# Fitting a nanobody to an acidic face of nucleoid-associated protein DD614_00700

This site on the bacterial nucleoid-associated protein DD614_00700 posed a mixed chemical problem. Hydrophobic side chains and a glycine-rich loop lay among many carboxylates, and covering such a surface risks stripping water from charged groups without giving them new partners. All structures and binding effects here were computed, and none was measured experimentally.

Target sequence: MYKGMGGFGGGMNMQQLMKQAQKMQADMQAKMEKAEEELENTTLTGTSGGGMVEVTCTGKKKITSVKIKPEIVDPDDIEMLEDLIVASVNDAYDQADKLEKSLKGDMPSGLGI

Starting nanobody (VHH): EVQLVESGGGVVQPGGSLRLSCAASGFTFDDIGMSWVRQAPGKGPEWVSWIYLKSDRKFYADSVKGRFTISRDNSKNTLYLQMNSLRPEDTALYYCARDNLGGSYYLSDYSSQGTLVTVSS

Structure prediction before any mutation:
């Protein structure tokens, strides 16, 4: 029973409080939708070895291209190529993580990474 | 504390030579790849050369290939850059860095002054 809330016009009533909460929730949803759209449409490039390997991804971490300069491709030293690819992917993904954090702020539900 | 201290810069005429040194401390030097990065006046950082940790592999930007030679002496924790046939466009502040992973240079991560190379005709 909400007797005291319905009788006082000078302060707040339950309908005003619910309208404010609904607006805050809608604003949060719009912010998250805008952030997701920007992540999906942003291209990020990670590199390693001074540009010998370049990996391109979206802000959602979908890898879209890998470019490797032929001079680092050596059948007798595949480990170096593997190291450079991993480093380029990690660099691209670090950029994607930083972009997401800047667009969305801290995580609201308790898991920080 | 990680420290990288560059030296060997100076003023030289076009066609001249300089040898840069980078003294490293505060980390295990022979466990990491090393690179040289330069920043010309009014420009962003430019990767120059890179030496791989796990094999004797050395790489150079196209602008310095055939003129510059990177090397390291793990017994002295020192990285070198031999610069020959210097040109006015090589004028820059030169930094050494641990493992260059991308086009964005992480100069703020190191307490480094760099060493200035001026090539003037």
């Amino acid at each position: 029973m909400y007797k005291g809330m319905g009788g006082f016009g000078g302060g707040m009533n339950m309908q005003q409080l619910m309208k404010q909460a609904q607006k805050m929730q809608a604003d949060m949803q719009a912010k998250m939708e805008k952030a997701e759209e920007e992540l999906e449409n942003t291209t990020l490039t990670g590199t390693s070895g001074g540009g010998m390997v370049e990996v391109t991804c979206t802000g959602k971490k979908k890898i879209t291209s890998v470019k490797i300069k032929p001079e680092i491709v050596d059948p007798d030293d595949i480990e170096m190529l593997e190291d450079l690819i991993v480093a380029s992917v990690n660099d691209a993904y670090d950029q994607a993580d930083k972009l997401e954090k800047s667009l969305k702020g801290d995580m609201p539900s308790g898991l920080g990474i | 504390e990680v420290q990288l201290v560059e030296s060997g810069g100076g003023v030289v005429q076009p066609g001249g030579s300089l040898r840069l040194s980078c003294a490293a401390s505060g980390f295990t030097f022979d466990d990491i790849g090393m690179s040289w990065v330069r920043q010309a006046p009014g420009k962003g950082p430019e990767w120059v050369s890179w030496i791989y940790l796990k094999s004797d592999r050395k790489f150079y930007a196209d602008s310095v290939k055939g003129r510059f030679t990177i090397s390291r002496d793990n017994s002295k924790n020192t990285l070198y850059l031999q610069m020959n046939s210097l040109r006015p466009e090589d004028t820059a502040l030169y930094y050494c860095a641990r493992d260059n992973l991308g086009g964005s240079y992480y100069l703020s991560d190191y307490s480094s002054q760099g060493t200035l190379v001026t090539v003037s005709s």

Numbering runs sequentially along each chain, with no antibody scheme. Initially, the binder's Trp47, Trp50, Tyr52 and Phe59 covered target Gly49, Gly50, Met52, Ile72, Met80 and Leu84, while its Lys54, Arg57 and Lys65 paired with nearby acids. A script chose the swaps, making each variant from the current lead, the best design up to that point.

## 1. F59Y/N100I

Under F59Y/N100I, predicted binding was worse. Binder Phe59, just past CDR2, had rested against target Met52, Ile72 and Met80, while Asn100 in CDR3 had no lasting contact. A hydroxyl may be unwelcome in that greasy patch, but the variant could not be placed reliably, and neither swap was isolated.

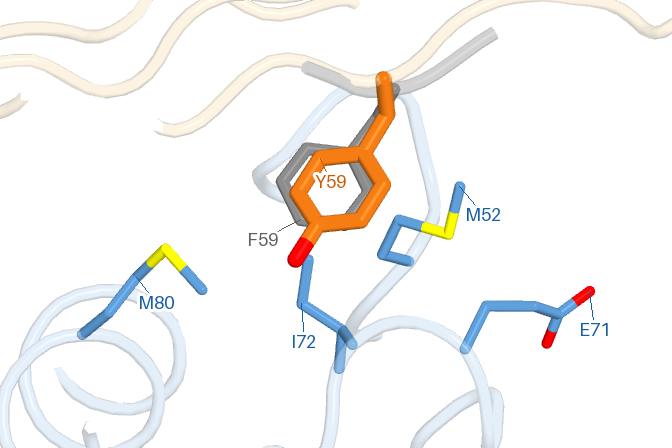
F59Y beside target Met52, Glu71, Ile72 and Met80, with the old side chain gray, the new one orange and target residues blue. Throughout, dashed lines are the polar contacts of just the one model drawn; some don't hold up in repeat predictions, and the text doesn't count them.

## 2. Y52N/R57S

If tested, Y52N/R57S would be expected to trail the current lead. In CDR2, Tyr52 had hydrogen-bonded to target Asp83, and Arg57 had formed salt bridges with target Asp74 and Asp77 and bonded to the Glu71 backbone. Both also leaned on target Met80. The shorter replacements probably lacked that reach, and no dependable pose emerged.

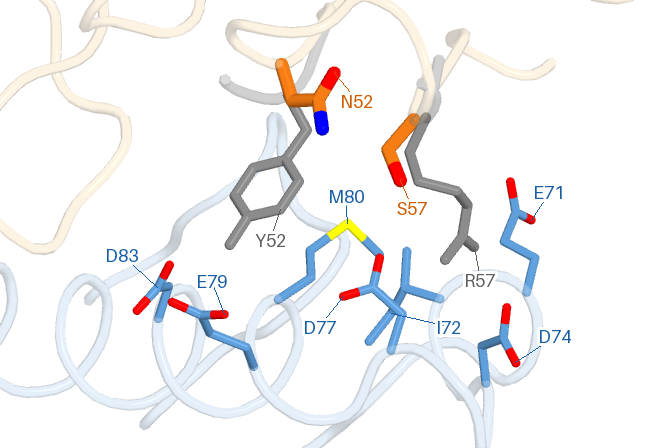
Y52N/R57S overlaid on the earlier pose, near target Asp74, Asp77, Met80 and Asp83.

## 3. L107G

For this binder, L107G was predicted to be roughly neutral. Neither leucine nor glycine at this CDR3 position held a stable contact, so there was apparently little to lose. The swap was not kept.

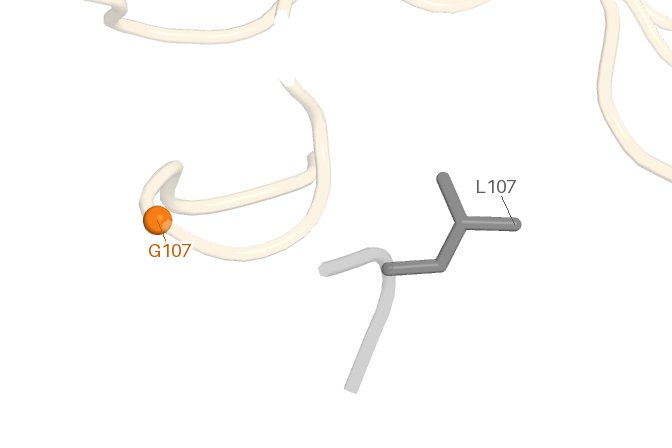
L107G with the old binder overlaid on the new pose and no target residue close enough to draw.

## 4. Y52W/L101I

Making Y52W/L101I sent predicted binding down. Tryptophan kept binder position 52 aromatic, but it is bulkier and has no hydroxyl for target Asp83. Binder Leu101 had only grazed target Thr47, Ser48 and Ala87. With the new pose uncertain, either swap could have been responsible.

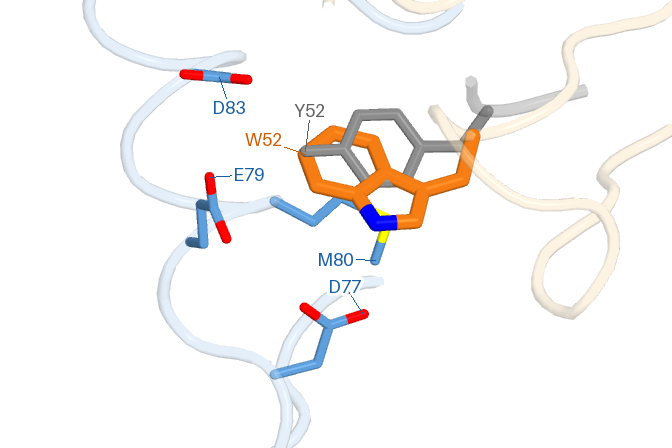
Y52W beside target Asp77, Glu79, Met80 and Asp83.

## 5. R57H

In the R57H variant, the binder's modelled hold was about unchanged. Histidine lay against target Asp74 and Met80 and hydrogen-bonded to Asp77. Arginine's salt bridges and backbone bond disappeared, as did the bridge from binder Lys54 to target Asp83. A polar ring apparently made a fair substitute, but the starting design remained the current lead.

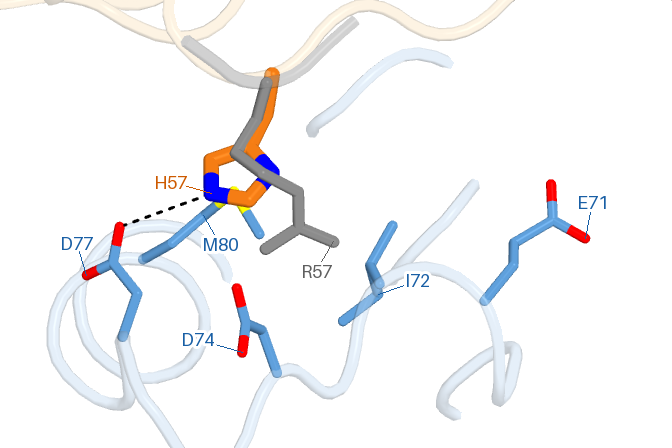
R57H among target Glu71, Ile72, Asp74, Asp77 and Met80.

## 6. Y52V/G102D

Under Y52V/G102D, computed binding was poorer, and the pose was unresolved. Valine could not supply the hydrogen bond to target Asp83. Binder Gly102 had skimmed target Thr47 and Asp91, so an aspartate there may also have introduced charge repulsion.

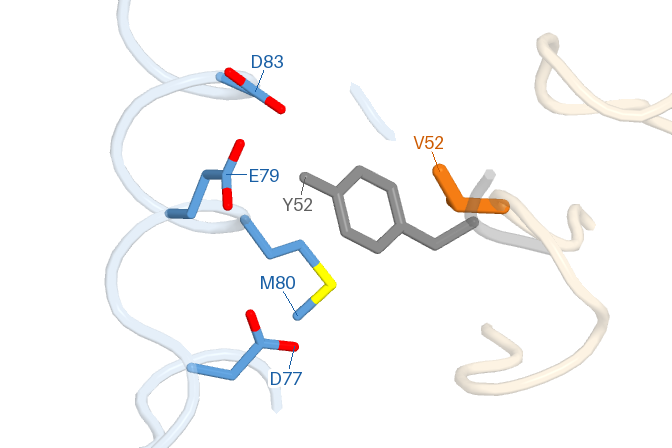
Y52V overlaid on the earlier pose, near target Asp77, Glu79, Met80 and Asp83.

## 7. W50Q/L101T

In a test, W50Q/L101T would be expected to fall behind the current lead. Binder Trp50, at the edge of CDR2, had covered target Gly49 and Leu84. Glycine leaves backbone exposed for a flat ring to lie on, a role flexible glutamine probably fills poorly. No reliable pose was found, and the share due to L101T was unknown.

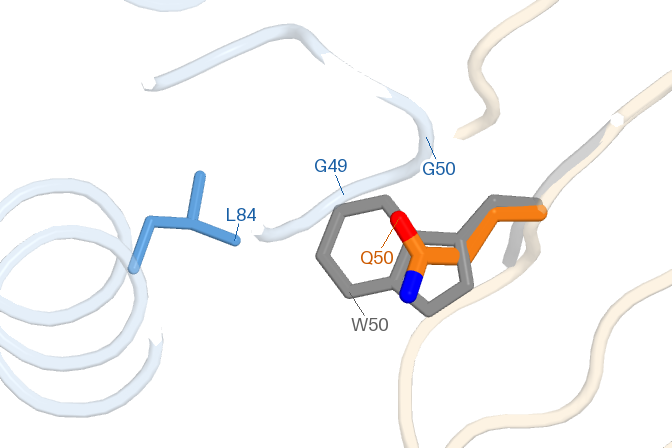
W50Q overlaid on the earlier pose, near target Gly49, Gly50 and Leu84.

## 8. Y52S/G102S

For this binder, Y52S/G102S hindered predicted binding. Serine kept a hydroxyl at binder position 52, but probably could neither reach target Asp83 nor cover Met80. Replacing binder Gly102 may also have constrained CDR3, though the structure was too uncertain to tell.

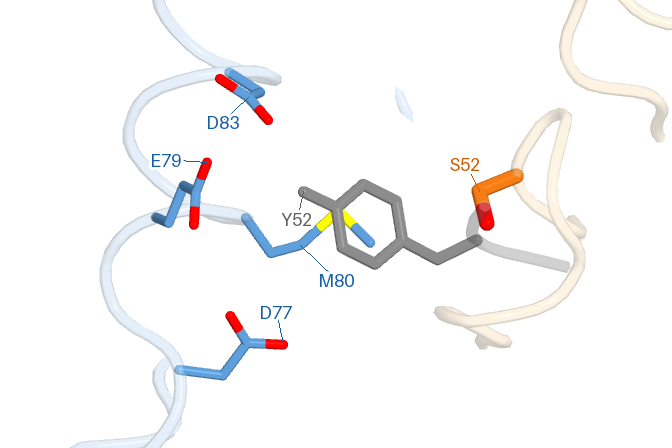
Y52S beside target Asp77, Glu79, Met80 and Asp83.

## 9. W50V/Y52N

With W50V/Y52N made, modelled binding went down. The binder gave up the rings that had covered target Gly49, Leu84 and Met80, and found no convincing placement. The smaller side chains presumably left that surface poorly filled.

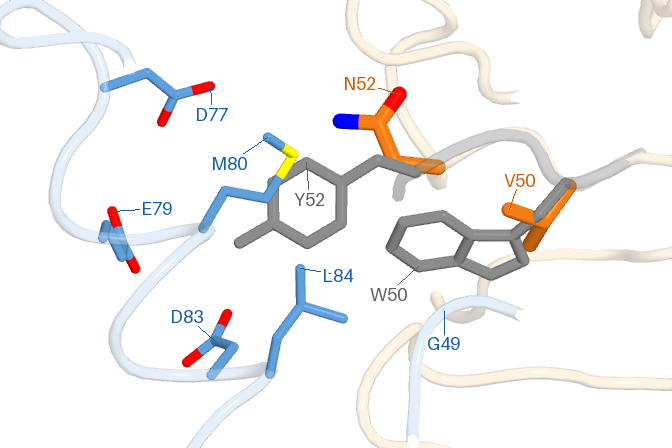
W50V/Y52N overlaid on the earlier pose, near target Gly49, Met80, Asp83 and Leu84.

## 10. Y52N

In the Y52N variant, the predicted hold was weaker. This swap alone was enough to leave the pose in doubt. Asparagine can donate hydrogen bonds, so the likely problem was geometry: tyrosine could lie on target Met80 and still reach Asp83.

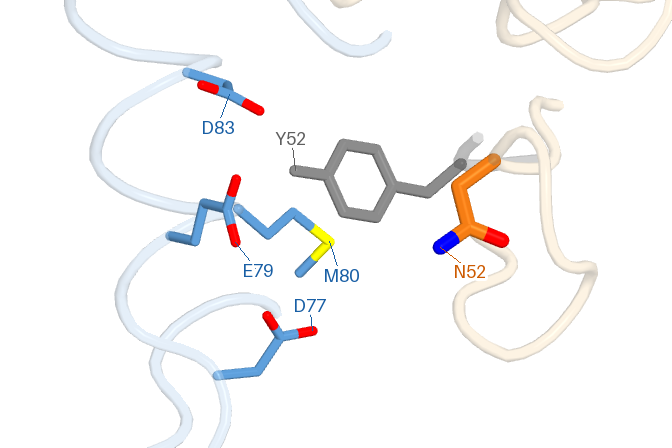
Y52N overlaid on the earlier pose, near target Asp77, Glu79, Met80 and Asp83.

## 11. Y52R

Under Y52R, binding was computed to be worse. Arginine could in principle pair with target Asp83, yet no trustworthy pose formed. Complementary charge apparently could not replace the fit of the ring against target Met80.

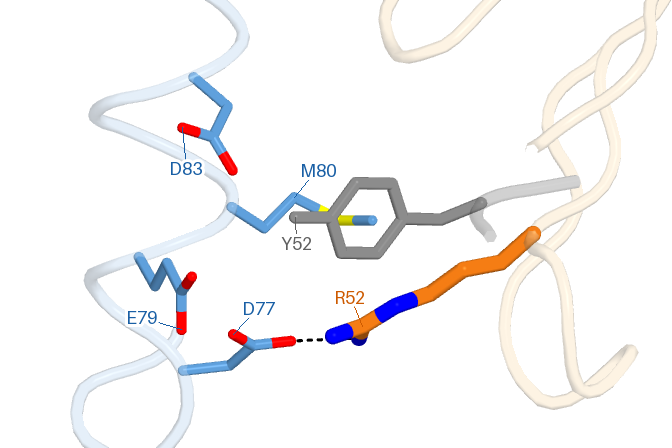
Y52R beside target Asp77, Glu79, Met80 and Asp83.

## 12. Y52F/S55G

If tested, Y52F/S55G should, by prediction, finish behind the current lead. The ring survived, but the binder lost the hydroxyls that had bonded to target Asp83 and Asp77, and its placement became unclear. This suggested that polar contacts mattered, without showing which.

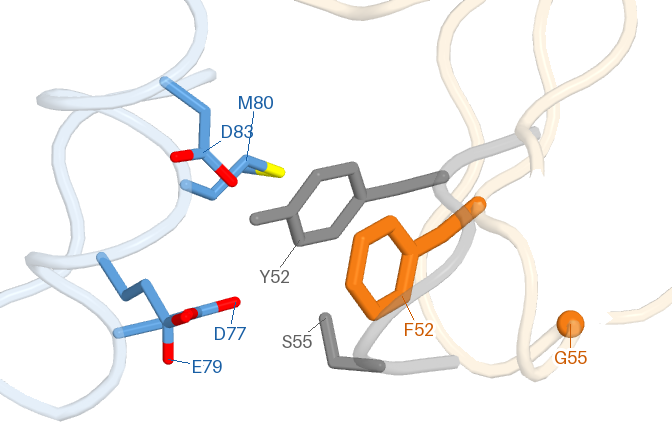
Y52F/S55G overlaid on the earlier pose, near target Asp77, Glu79, Met80 and Asp83.

## 13. W50S

For this binder, W50S was predicted to hinder binding. Removing the indole from target Gly49 and Leu84 was enough to unsettle the pose. As with glutamine and valine here, too little flat surface was the plausible cause.

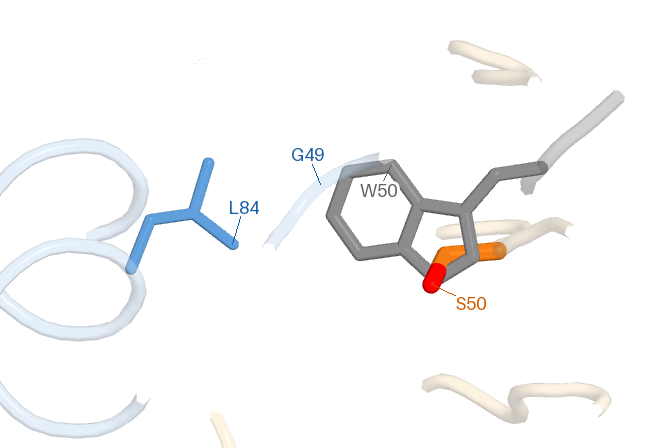
W50S beside target Gly49 and Leu84.

## 14. Y52N/R57L

Introducing Y52N/R57L lowered computed binding. Leucine might still touch target Met80, but offers nothing to Asp74 or Asp77. No firm pose emerged, and since Y52N had already fared worse alone, leucine's own effect could not be read.

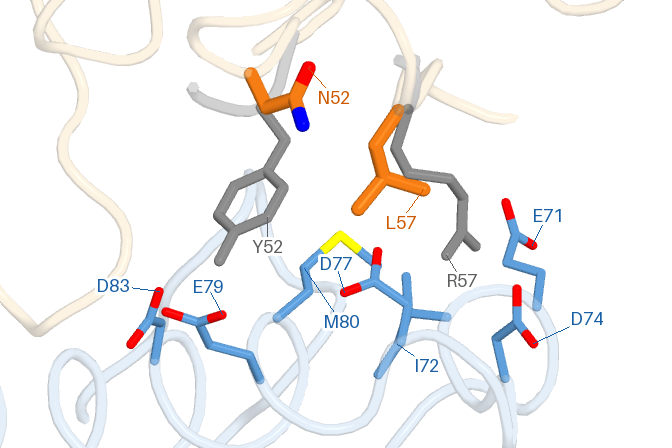
Y52N/R57L overlaid on the earlier pose, near target Asp74, Asp77, Met80 and Asp83.

## 15. N100Y

In the N100Y variant, the modelled hold was stronger. Binder Asn100 had lacked a regular partner, whereas Tyr100 settled against target Asp91, and the pose shifted. The larger side chain probably let CDR3 reach that helix. This variant became the current lead.

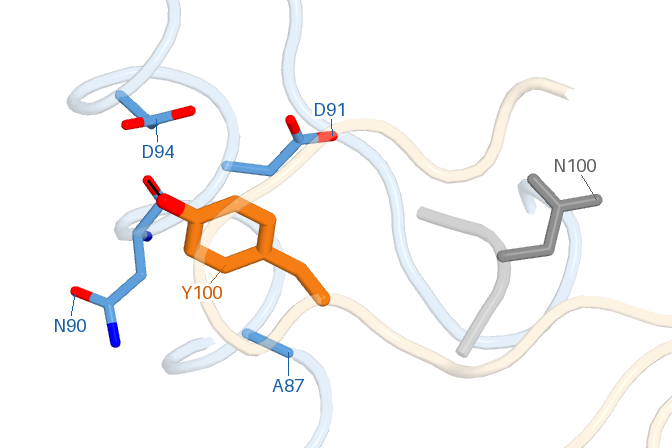
N100Y near target Ala87, Asn90, Asp91 and Asp94, with the old binder overlaid on the new pose.

## 16. F29S/Y105T

Under F29S/Y105T, predicted binding was far better. Position 29 in CDR1 had no stable contact before or after. In CDR3, Tyr105 had only brushed target Thr47, and Thr105 held no steady contact.

The gains lay elsewhere: binder Ile32 now met target Asp83 and Leu84, and binder Leu101 met that same aspartate, although binder Arg57 lost its bridge to target Asp77. Removing bulk may have let the loops seat closer, but the contacts did not show how, or which swap mattered. Both were carried forward with N100Y.

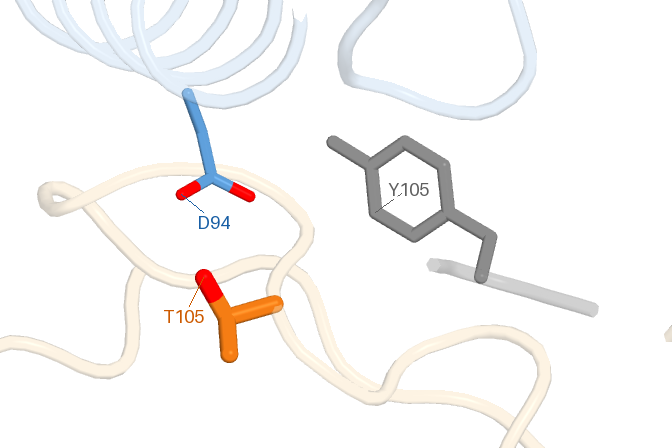
Y105T near target Asp94, with the old binder overlaid on the new pose.

## 17. D31V/S55H

If tested, D31V/S55H would be expected to come out ahead of the current lead. Binder His55 kept serine's hydrogen bond to target Asp77 and added packing against Asp77 and Glu79. Position 31 in CDR1 made no lasting contact either way, though shedding a negative charge may suit this acidic site.

Binder Arg57 regained its bridge to target Asp77, and binder Thr105 came against target Asp94 and Lys98. Binder Tyr52 lost a hydrogen bond to the target's Met80 backbone. Both swaps were kept, their separate contributions unknown.

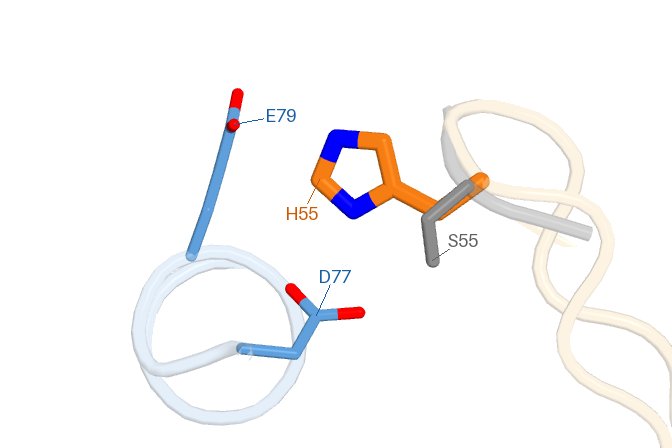
S55H beside target Asp77 and Glu79.

## 18. Y52I/H55N

For this binder, Y52I/H55N severely hindered predicted binding. Binder Ile52 still touched target Met80 but no longer engaged Asp83, and binder Asn55 scarcely reached target Asp77. Binder Lys54 traded its bridges to target Glu79 and Asp83 for one to Asp77, binder Trp50 exchanged target Met80 for Ile72, and binder Arg57 bonded to the target's Glu71 backbone. Together, the swaps seemed to pull CDR2 into a poorer arrangement, and both were dropped.

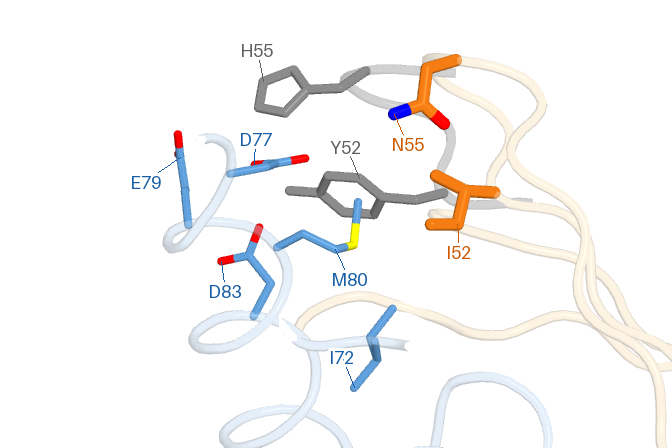
Y52I/H55N among target Ile72, Asp77, Glu79, Met80 and Asp83.

## 19. K54Y

Making K54Y brought modelled binding down. Binder Lys54 had bridged target Glu79 and Asp83, whereas tyrosine merely grazed Asp83. Binder Thr105 also lost touch with target Lys98. Acids a helical turn apart probably favor a flexible cation between them, and the lysine stayed.

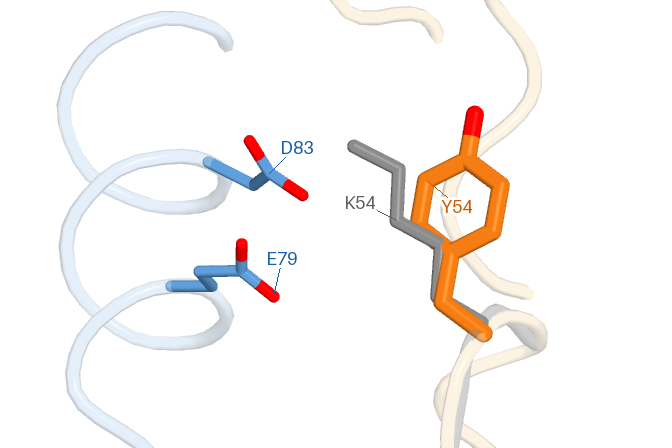
K54Y beside target Glu79 and Asp83.

## The resulting design

The best design was variant 17, carrying F29S/D31V/S55H/N100Y/Y105T. It was predicted to bind far better than the start, with a confidently modelled interface.

Final sequence: EVQLVESGGGVVQPGGSLRLSCAASGFTSDVIGMSWVRQAPGKGPEWVSWIYLKHDRKFYADSVKGRFTISRDNSKNTLYLQMNSLRPEDTALYYCARDYLGGSTYLSDYSSQGTLVTVSS

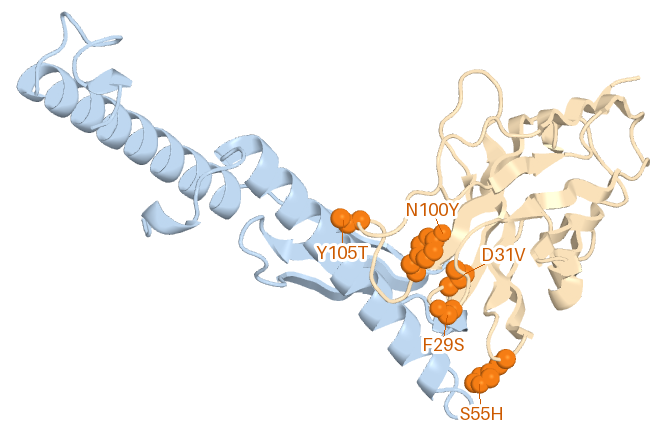
The final complex, with the target pale blue, the binder pale orange and side chains that differ from the start as orange spheres.

## What this target wants from a binder

The predictions favored an aromatic core, with binder Trp47, Trp50, Tyr52 and Phe59 covering the target's glycine loop and hydrophobic patch. Position 50 appeared to need a broad ring. Position 52 did best with tyrosine, which combined packing on target Met80 with a hydrogen bond to Asp83.

Around that core, they favored cations and hydrogen-bond donors: binder Lys54 for target Glu79 and Asp83, binder His55 for target Asp77, and binder Arg57 for target Asp74 and Asp77. Histidine at 57 did about as well in the starting design.

The favored pose also ran along the target's helix. Binder Ile32 and Leu101 packed around target Asp83, and the binder's Leu101 backbone, Ser104 and Thr105 hydrogen-bonded to target Asn90, Asp91 and Asp94, respectively. Binder Asp99 held the target's loop at Ser48 and Gly49. Tyr100 and the Ser29/Thr105 pair may have helped seat the binder, although Tyr100 was not among the final contacts.

The predictions argued against shrinking binder Trp50, replacing Tyr52 even with a positive residue, or trading the charge of Lys54 for a neutral ring.